Interviewer: A tryptophan sits in a loop at this site on a bacterial DUF2203 domain-containing protein, and a 64-residue minibinder is modelled against it.

The target sequence is: MTTATKYFSPAEARSTLPLVRRIVKDILDTSREMRLTAEEIDDEYIKYNPQIKKMAEDINGFIAELEEIGCFYKDWNFNIGLVDFPAVIDNKEVMLCWKSDEDDIKFFHDIDAGYSGRKPIPEDYLNF

The starting binder is: SEEAAKRLAKLTNRAVSEDPESPGLSEEDKKFLLLFFSLLFDEFGEAHVAGILNQILADVEADR

Predicted structure:
């Protein structure tokens, strides 16, 4: 099954960010609630608890909502939240990269570089 | 299947252990992630979870 890639301009990603931020908050809040609930349950019963099962399914659904928008959740520690938006800069496919403690989308990385390879988006591209 | 569940556990342990962003990941954090992916495996199946875990491993490699 092939999924078509949406490419974002930095302006499109910025305009989408209020929605993305809410979805990431839901992911992080639900993961925190799931951890707290699991702490109240004996280990051998956690996996069968209906609230635990629902919360795991909810997190999966929120991640799928990001994918329906066209972006990708990347923080699998569920700590702060990290989202990549496919984009093109200088005719090259890249990922615009947002961490949830950042107030705007200002960084990108090469497809194969990951978070550690983040670079500032060139000023000329920020207005498109 | 039992073989699919063993592959999942192996992939999950690799992803949790090899994340350079989490060198101090607690045993509680690892246990949580194993629980999470086990529940997704039961509800959505092996292909779904393997896709996520393989992407995590690719991301870890890209960040090295």
């Amino acid at each position: 099954m092939t999924t078509a890639t949406k490419y974002f301009s930095p302006a499109e990603a910025r305009s989408t960010l209020p929605l993305v931020r809410r979805i990431v908050k839901d992911i992080l809040d639900t993961s925190r609630e799931m951890r707290l609930t699991a702490e109240e349950i004996d280990d051998e019963y956690i996996k069968y608890n209906p609230q635990i099962k629902k919360m795991a399914e909810d997190i999966n659904g929120f991640i799928a909502e990001l994918e329906e928008i066209g972006c990708f959740y990347k923080d699998w520690n569920f700590n702060i939240g990290l989202v990549d938006f496919p984009a093109v800069i200088d005719n090259k496919e890249v990922m615009l990269c947002w961490k949830s403690d950042e107030d705007d989308i200002k960084f990108f990385h090469d497809i194969d570089a990951g978070y550690s390879g983040r670079k500032p988006i060139p000023e000329d591209y920020l207005n498109f | 299947s039992e073989e699919a569940a063993k592959r999942l556990a192996k992939l999950t342990n690799r992803a949790v252990s090899e994340d350079p962003e989490s060198p101090g990941l607690s045993e509680e954090d690892k246990k949580f992630l194993l629980l999470f992916f086990s529940l997704l495996f039961d509800e959505f199946g092996e292909a779904h979870v393997a896709g996520i875990l393989n992407q995590i491993l690719a991301d870890v490699e890209a960040d090295r």

How do they meet?

Designer: The binder's second and third helices gather around that tryptophan, Trp76, and the second also lies across the target's helices. Every structure here, and every gain, loss or tie, is computed rather than measured. Each step mutates the baseline, meaning the best binder so far.

Interviewer: Binder Lys31, in the second helix, forms a salt bridge with target Asp43. Will the target be bound less tightly after K31Q?

Designer: No, about equally tightly, by prediction. Glutamine finds no lasting contact, so the bridge seems dispensable. The baseline stays.

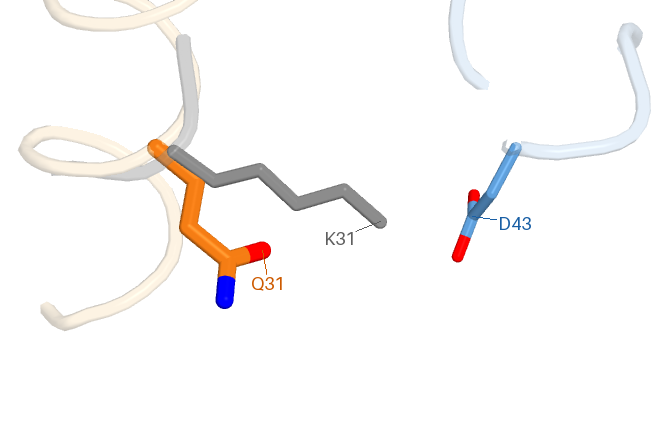
K31Q beside target Asp43, with the old side chain gray, the new one orange and target residues blue. These views use one predicted model apiece and draw its polar contacts as dashes; a bond that most other predictions lack is treated as absent in the text.

Interviewer: Binder Phe44 rests against target Glu57 and Asn60. Would you expect F44H to destabilise the complex?

Designer: No, predicted stability stays about the same. Histidine hydrogen-bonds to both and still leans on Glu57, perhaps making up for the lost hydrophobic surface. The baseline keeps Phe44.

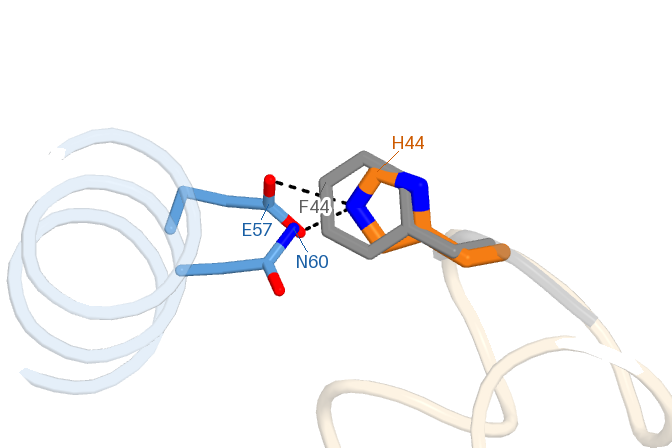
F44H with target Glu57 and Asn60.

Interviewer: Binder Phe32, also in the second helix, nestles among target Ser31, Met34, Arg35 and Phe78. Would F32S be worth keeping?

Designer: No, predicted binding declines sharply. The binder can't be placed reliably, so there are no new contacts to describe. Small, polar serine presumably leaves the ring's space unfilled.

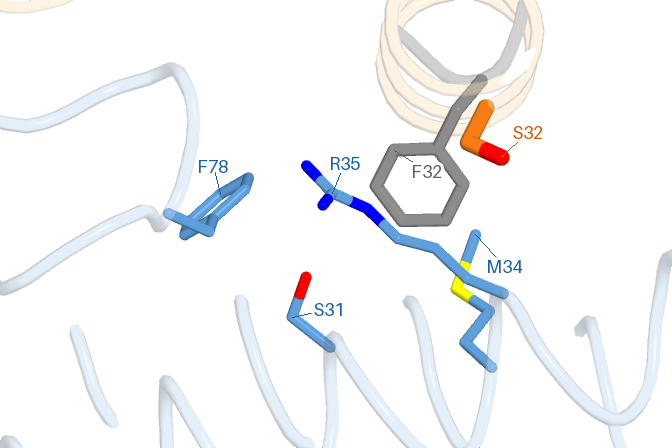
F32S amid target Ser31, Met34, Arg35 and Phe78.

Interviewer: What's F32I, at that same spot, likely to do to binding?

Designer: Diminish it, the prediction says. Of the ring's partners, isoleucine keeps only target Arg35. Binder Leu39 gains target Lys53, while binder Leu35 loses target Met34. Being hydrophobic apparently isn't enough without the ring's reach.

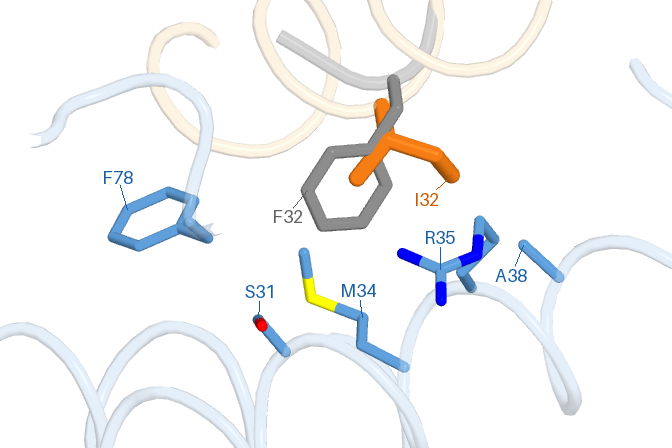
F32I with target Ser31, Met34, Arg35, Ala38 and Phe78.

Interviewer: Will the target be bound less tightly after F32V replaces that ring?

Designer: Yes, less tightly, as modelled. Valine too touches only target Arg35, and binder Leu35 slips off target Lys47. Short, branched side chains seem unable to span this pocket, so Phe32 stays.

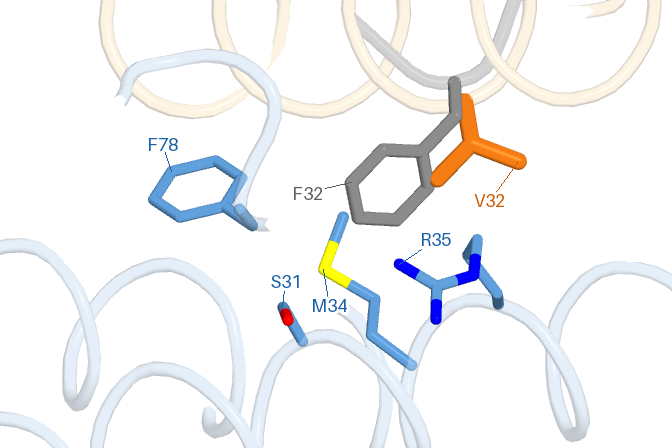
F32V among target Ser31, Met34, Arg35 and Phe78.

Interviewer: Asp19, in a binder loop, hydrogen-bonds to target Asn77. Would you expect D19Y to destabilise the complex?

Designer: No, the complex is predicted to be stabilised, and D19Y enters the baseline. Tyrosine lies against target Trp76 and hydrogen-bonds to the backbone of target Lys74 and Trp76. Binder Ala62 also picks up target Asp112. Covering more of the tryptophan's broad ring plausibly explains the gain.

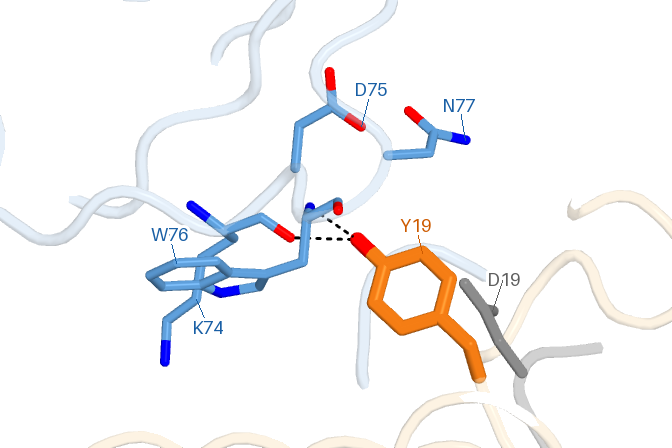
D19Y beside target Lys74, Asp75, Trp76 and Asn77.

Interviewer: Asp63, in the binder's third helix, touches target Gly114 and hydrogen-bonds to the target's Tyr115 and Ser116 backbone and Ser116 side chain. Would D63N be worth keeping?

Designer: Not especially; predicted binding barely changes. Asparagine preserves those contacts, though binder Phe44 leaves target Glu57. The negative charge appears unnecessary.

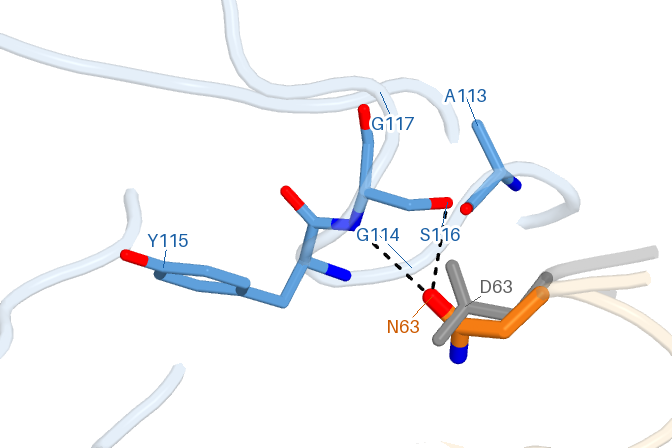
D63N with target Gly114, Tyr115 and Ser116.

Interviewer: L25F+D63G changes that aspartate along with Leu25, a binder loop residue touching target Asn77. What's the pair likely to do to binding?

Designer: Next to nothing is predicted, so neither is kept. Binder Phe25 still touches target Asn77, and Gly63 holds target Ser116 through its own backbone. Binder Asp59 stops packing against target Lys74. The side chain at 63 looks expendable, unless the mutations offset each other.

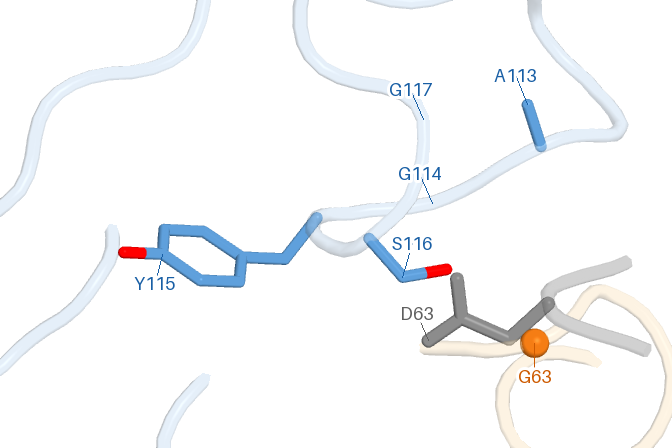
D63G near target Gly114, Tyr115 and Ser116.

Interviewer: Neither Thr12, in the binder's first helix, nor Pro23, in its loop, has a persistent target contact. Will the target be bound less tightly after T12S+P23Q?

Designer: No, more tightly, by prediction, and both join the baseline. Ser12 stays off the target, while the Gln23 backbone hydrogen-bonds to target Asn77. Replacing proline frees a backbone NH and may let the loop settle, but neither mutation can be credited alone.

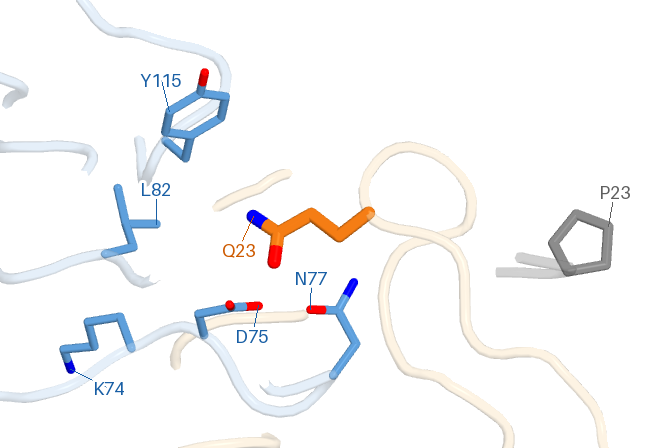
P23Q near target Lys74, Asp75 and Asn77, with the old binder laid onto the new pose.

Interviewer: Binder Leu8, in the first helix, has no regular target partner either. Would you expect L8I to destabilise the complex?

Designer: No, computed stability rises, so L8I is carried forward. Isoleucine doesn't engage the target, although binder Ala62 gains contact with target Ala113. The contacts don't really explain this; the binder's helices might pack together differently.

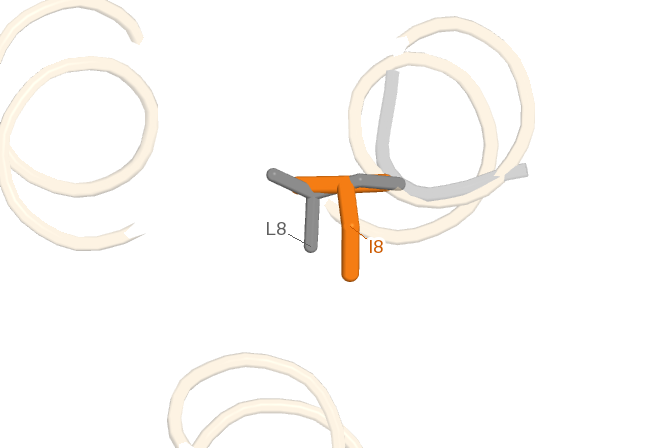
L8I, with no target residue close enough to be drawn.

Interviewer: Binder Phe32 still sits among target Ser31, Met34, Arg35 and Phe78. On this baseline, would F32S be worth keeping?

Designer: No, predicted binding declines. This time serine is modelled hydrogen-bonding to target Arg35, which apparently can't replace the ring's packing.

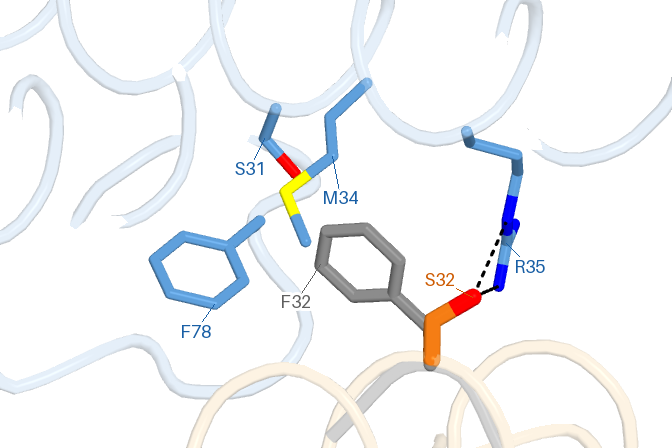
F32S with target Ser31, Met34, Arg35 and Phe78.

Interviewer: Its neighbour, binder Leu33, presses against target Trp76 and Phe78. What's L33E likely to do to binding?

Designer: Diminish it, as modelled. Glutamate touches target Asn77 instead, as does binder Tyr19, and binder Phe36 takes up both rings. Binder Gln23 and Ala62 lose target Asn77 and Ala113, respectively. A carboxylate is probably ill suited to this aromatic patch, where it would be shielded from water.

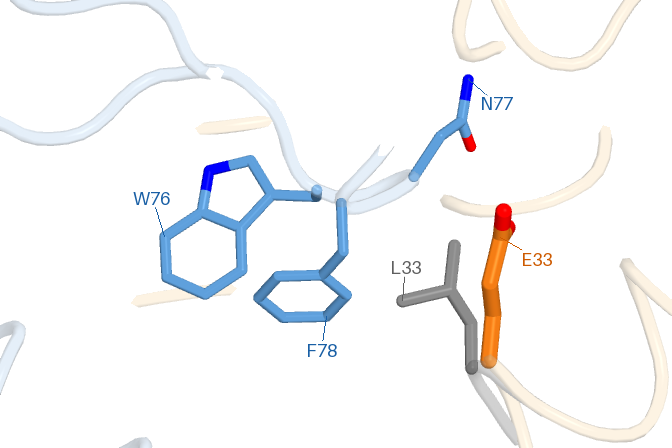
L33E beside target Trp76, Asn77 and Phe78.

Interviewer: Binder Leu40 contacts target Ala56 and Asn60, while Asp59, in the binder's third helix, packs and forms a salt bridge with target Lys74. Will the target be bound less tightly after L40D+D59E?

Designer: Yes, far less tightly, by prediction. Glu59 keeps the bridge, but Asp40 trades its packing for a hydrogen bond to target Asn60. Among other shifts, binder Glu43 and Phe44 come off target Glu57, and binder Gln23 loses its hydrogen bond. I suspect the cost of burying a charge at 40, though neither mutation is isolated.

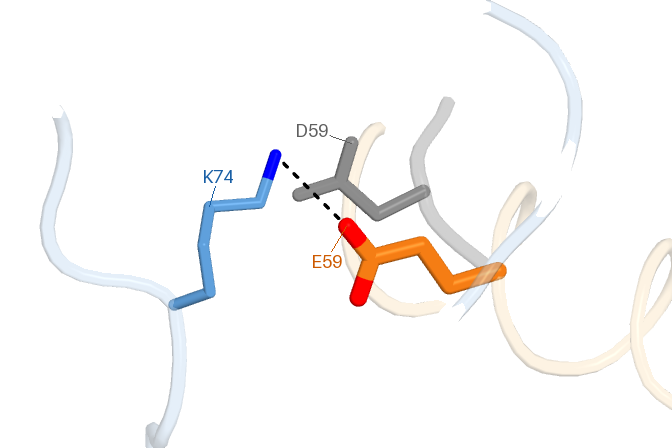
D59E with target Lys74.

Interviewer: F32Y+L35F alters the binder's ring beside target Met34 and Phe78, plus binder Leu35, which touches target Met34 and Ile46. Would you expect it to destabilise the complex?

Designer: Yes, destabilisation is predicted. Tyr32 hydrogen-bonds to target Ser31 and keeps the other packing, while Phe35 adds target Lys47 and Ile52. But binder Tyr19 loses its bond to target Lys74, and binder Lys31 its salt bridge. Extra bulk at either position may disturb the fit, despite the added contacts.

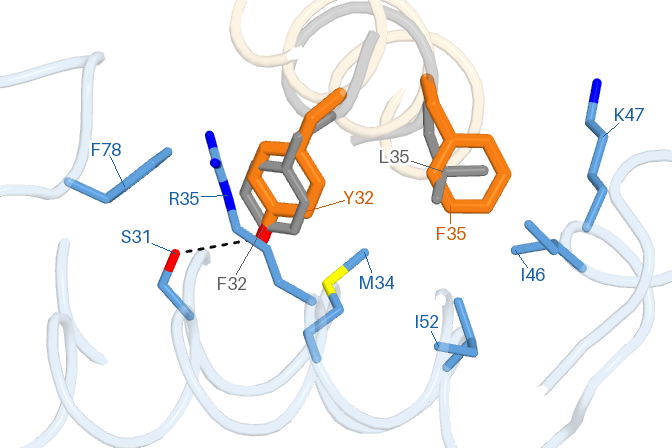
F32Y+L35F among target Ser31, Met34, Arg35, Ile46, Lys47, Ile52 and Phe78.

Interviewer: Binder Glu43 lies against target Glu57, negative beside negative. Would E43K be worth keeping?

Designer: Not especially; computed binding barely changes. Lysine touches Glu57 without forming a salt bridge, and binder Phe44 loses that same partner. Perhaps water already softens the repulsion.

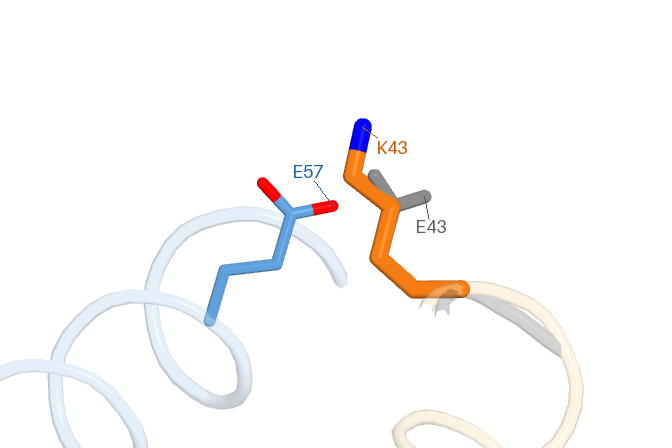
E43K beside target Glu57.

Interviewer: Binder Glu28 only grazes target Arg35, and binder Lys31 pairs with target Asp43. What's E28K+K31F likely to do to binding?

Designer: Essentially nothing, by prediction. Lys28 forms a salt bridge with target Glu39, while Phe31 finds no stable partner. Binder Leu35 gains target Lys47, but binder Ser38 and Tyr19 lose hydrogen bonds to target Lys47 and Lys74. Gains and losses may cancel.

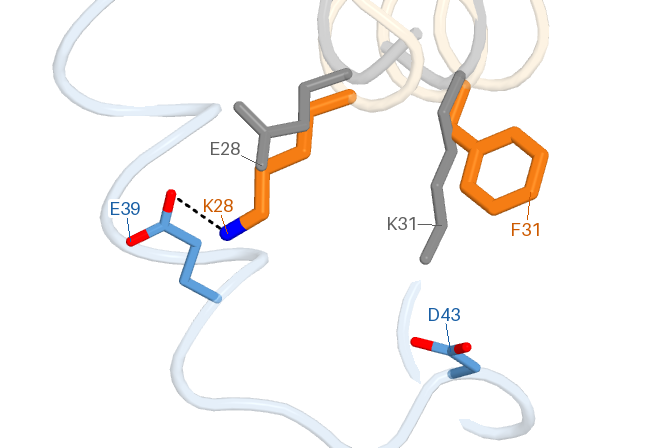
E28K+K31F with target Glu39 and Asp43.

Interviewer: Binder Asp29 has a salt bridge to target Arg35, and binder Leu40 meets target Ala56 and Asn60. Will the target be bound less tightly after D29Y+L40M?

Designer: Yes, weaker binding is expected. Met40 keeps leucine's partners, while Tyr29 leans on target Arg35 and hydrogen-bonds to the target's Asn77 backbone. Other contacts shuffle, with binder Leu33 leaving target Trp76. That or the lost bridge could be the cost, and either mutation may be responsible.

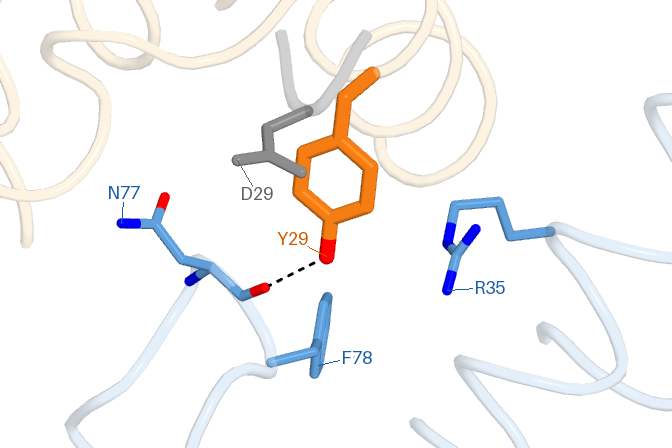
D29Y near target Arg35, Asn77 and Phe78.

Interviewer: Binder Tyr19 covers target Trp76 and hydrogen-bonds to the backbone there and at Lys74. Would you expect Y19M to destabilise the complex?

Designer: No, modelled stability stays about the same. Methionine loses the hydrogen bonds but still lies against Trp76. Binder Phe36 gains target Phe78, while binder Leu33 and Asp59 lose packing with target Trp76 and Lys74. This suggests that nonpolar contact is what matters at 19.

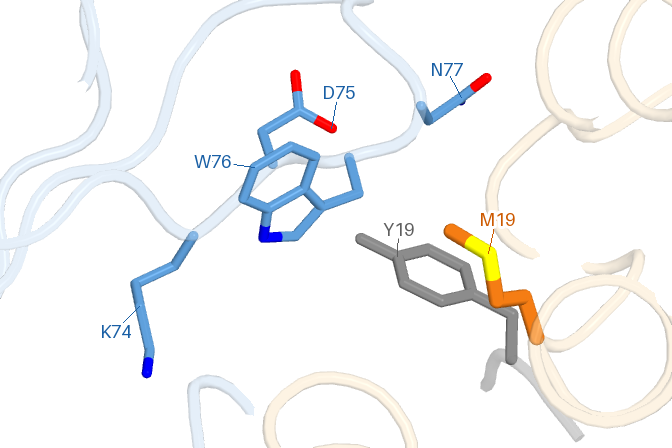
Y19M with target Lys74, Asp75, Trp76 and Asn77.

Interviewer: Y19F removes just that tyrosine's hydroxyl. Would it be worth keeping?

Designer: Not especially; predicted binding hardly moves, and Tyr19 stays. Phenylalanine also rests on target Trp76 without the hydrogen bonds, which supports the same reading.

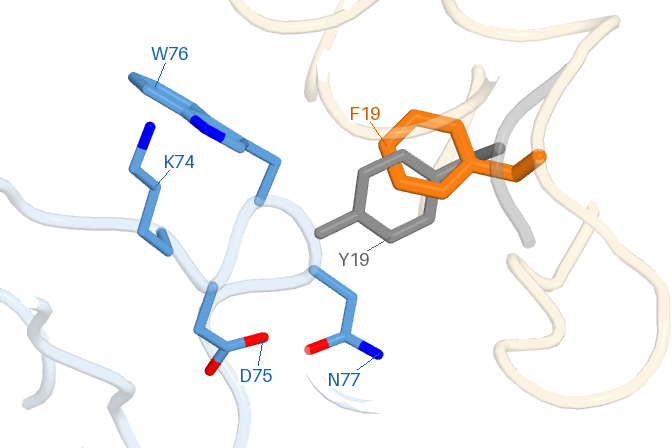
Y19F beside target Lys74, Asp75, Trp76 and Asn77.

Interviewer: Which variant ranks highest overall?

Designer: The one carrying L8I+T12S+D19Y+P23Q. It ranks far above the start, and its interface is predicted with confidence.

Its sequence is: SEEAAKRIAKLSNRAVSEYPESQGLSEEDKKFLLLFFSLLFDEFGEAHVAGILNQILADVEADR

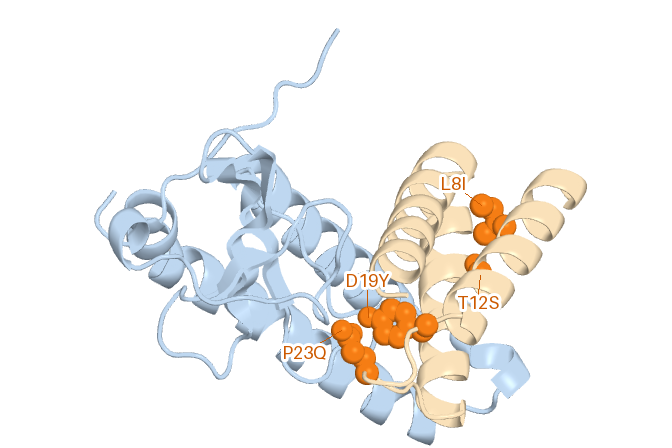
The whole final complex, target pale blue and binder pale orange, with side chains that differ from the start as orange spheres.

Interviewer: So what does this target want from a binder?

Designer: The predictions favor hydrophobic cover for target Trp76 and Phe78. Binder Leu33 touches both, and binder Phe37, Ile52 and Ile56, which go unvaried here, surround the tryptophan. At binder position 19, tyrosine ranks above aspartate, and phenylalanine or methionine does about as well as tyrosine. At 32 they favor phenylalanine, reaching target Met34 and Phe78. Leucines at 35 and 40 and aspartate at 29 look safest, though that rests on paired mutations. They also favor binder Ile8, and Ser12 together with Gln23, for less certain reasons.

Interviewer: And what should a design avoid?

Designer: The predictions argue against smaller side chains at binder position 32, a negative charge at 33 and probably 40, and enlarging 32 and 35 together. Binder positions 31, 43, 44 and 63 tolerate the substitutions tried. Adjusting those does little for predicted binding, which seems to depend most on well-fitted hydrophobic packing around the target's aromatic loop.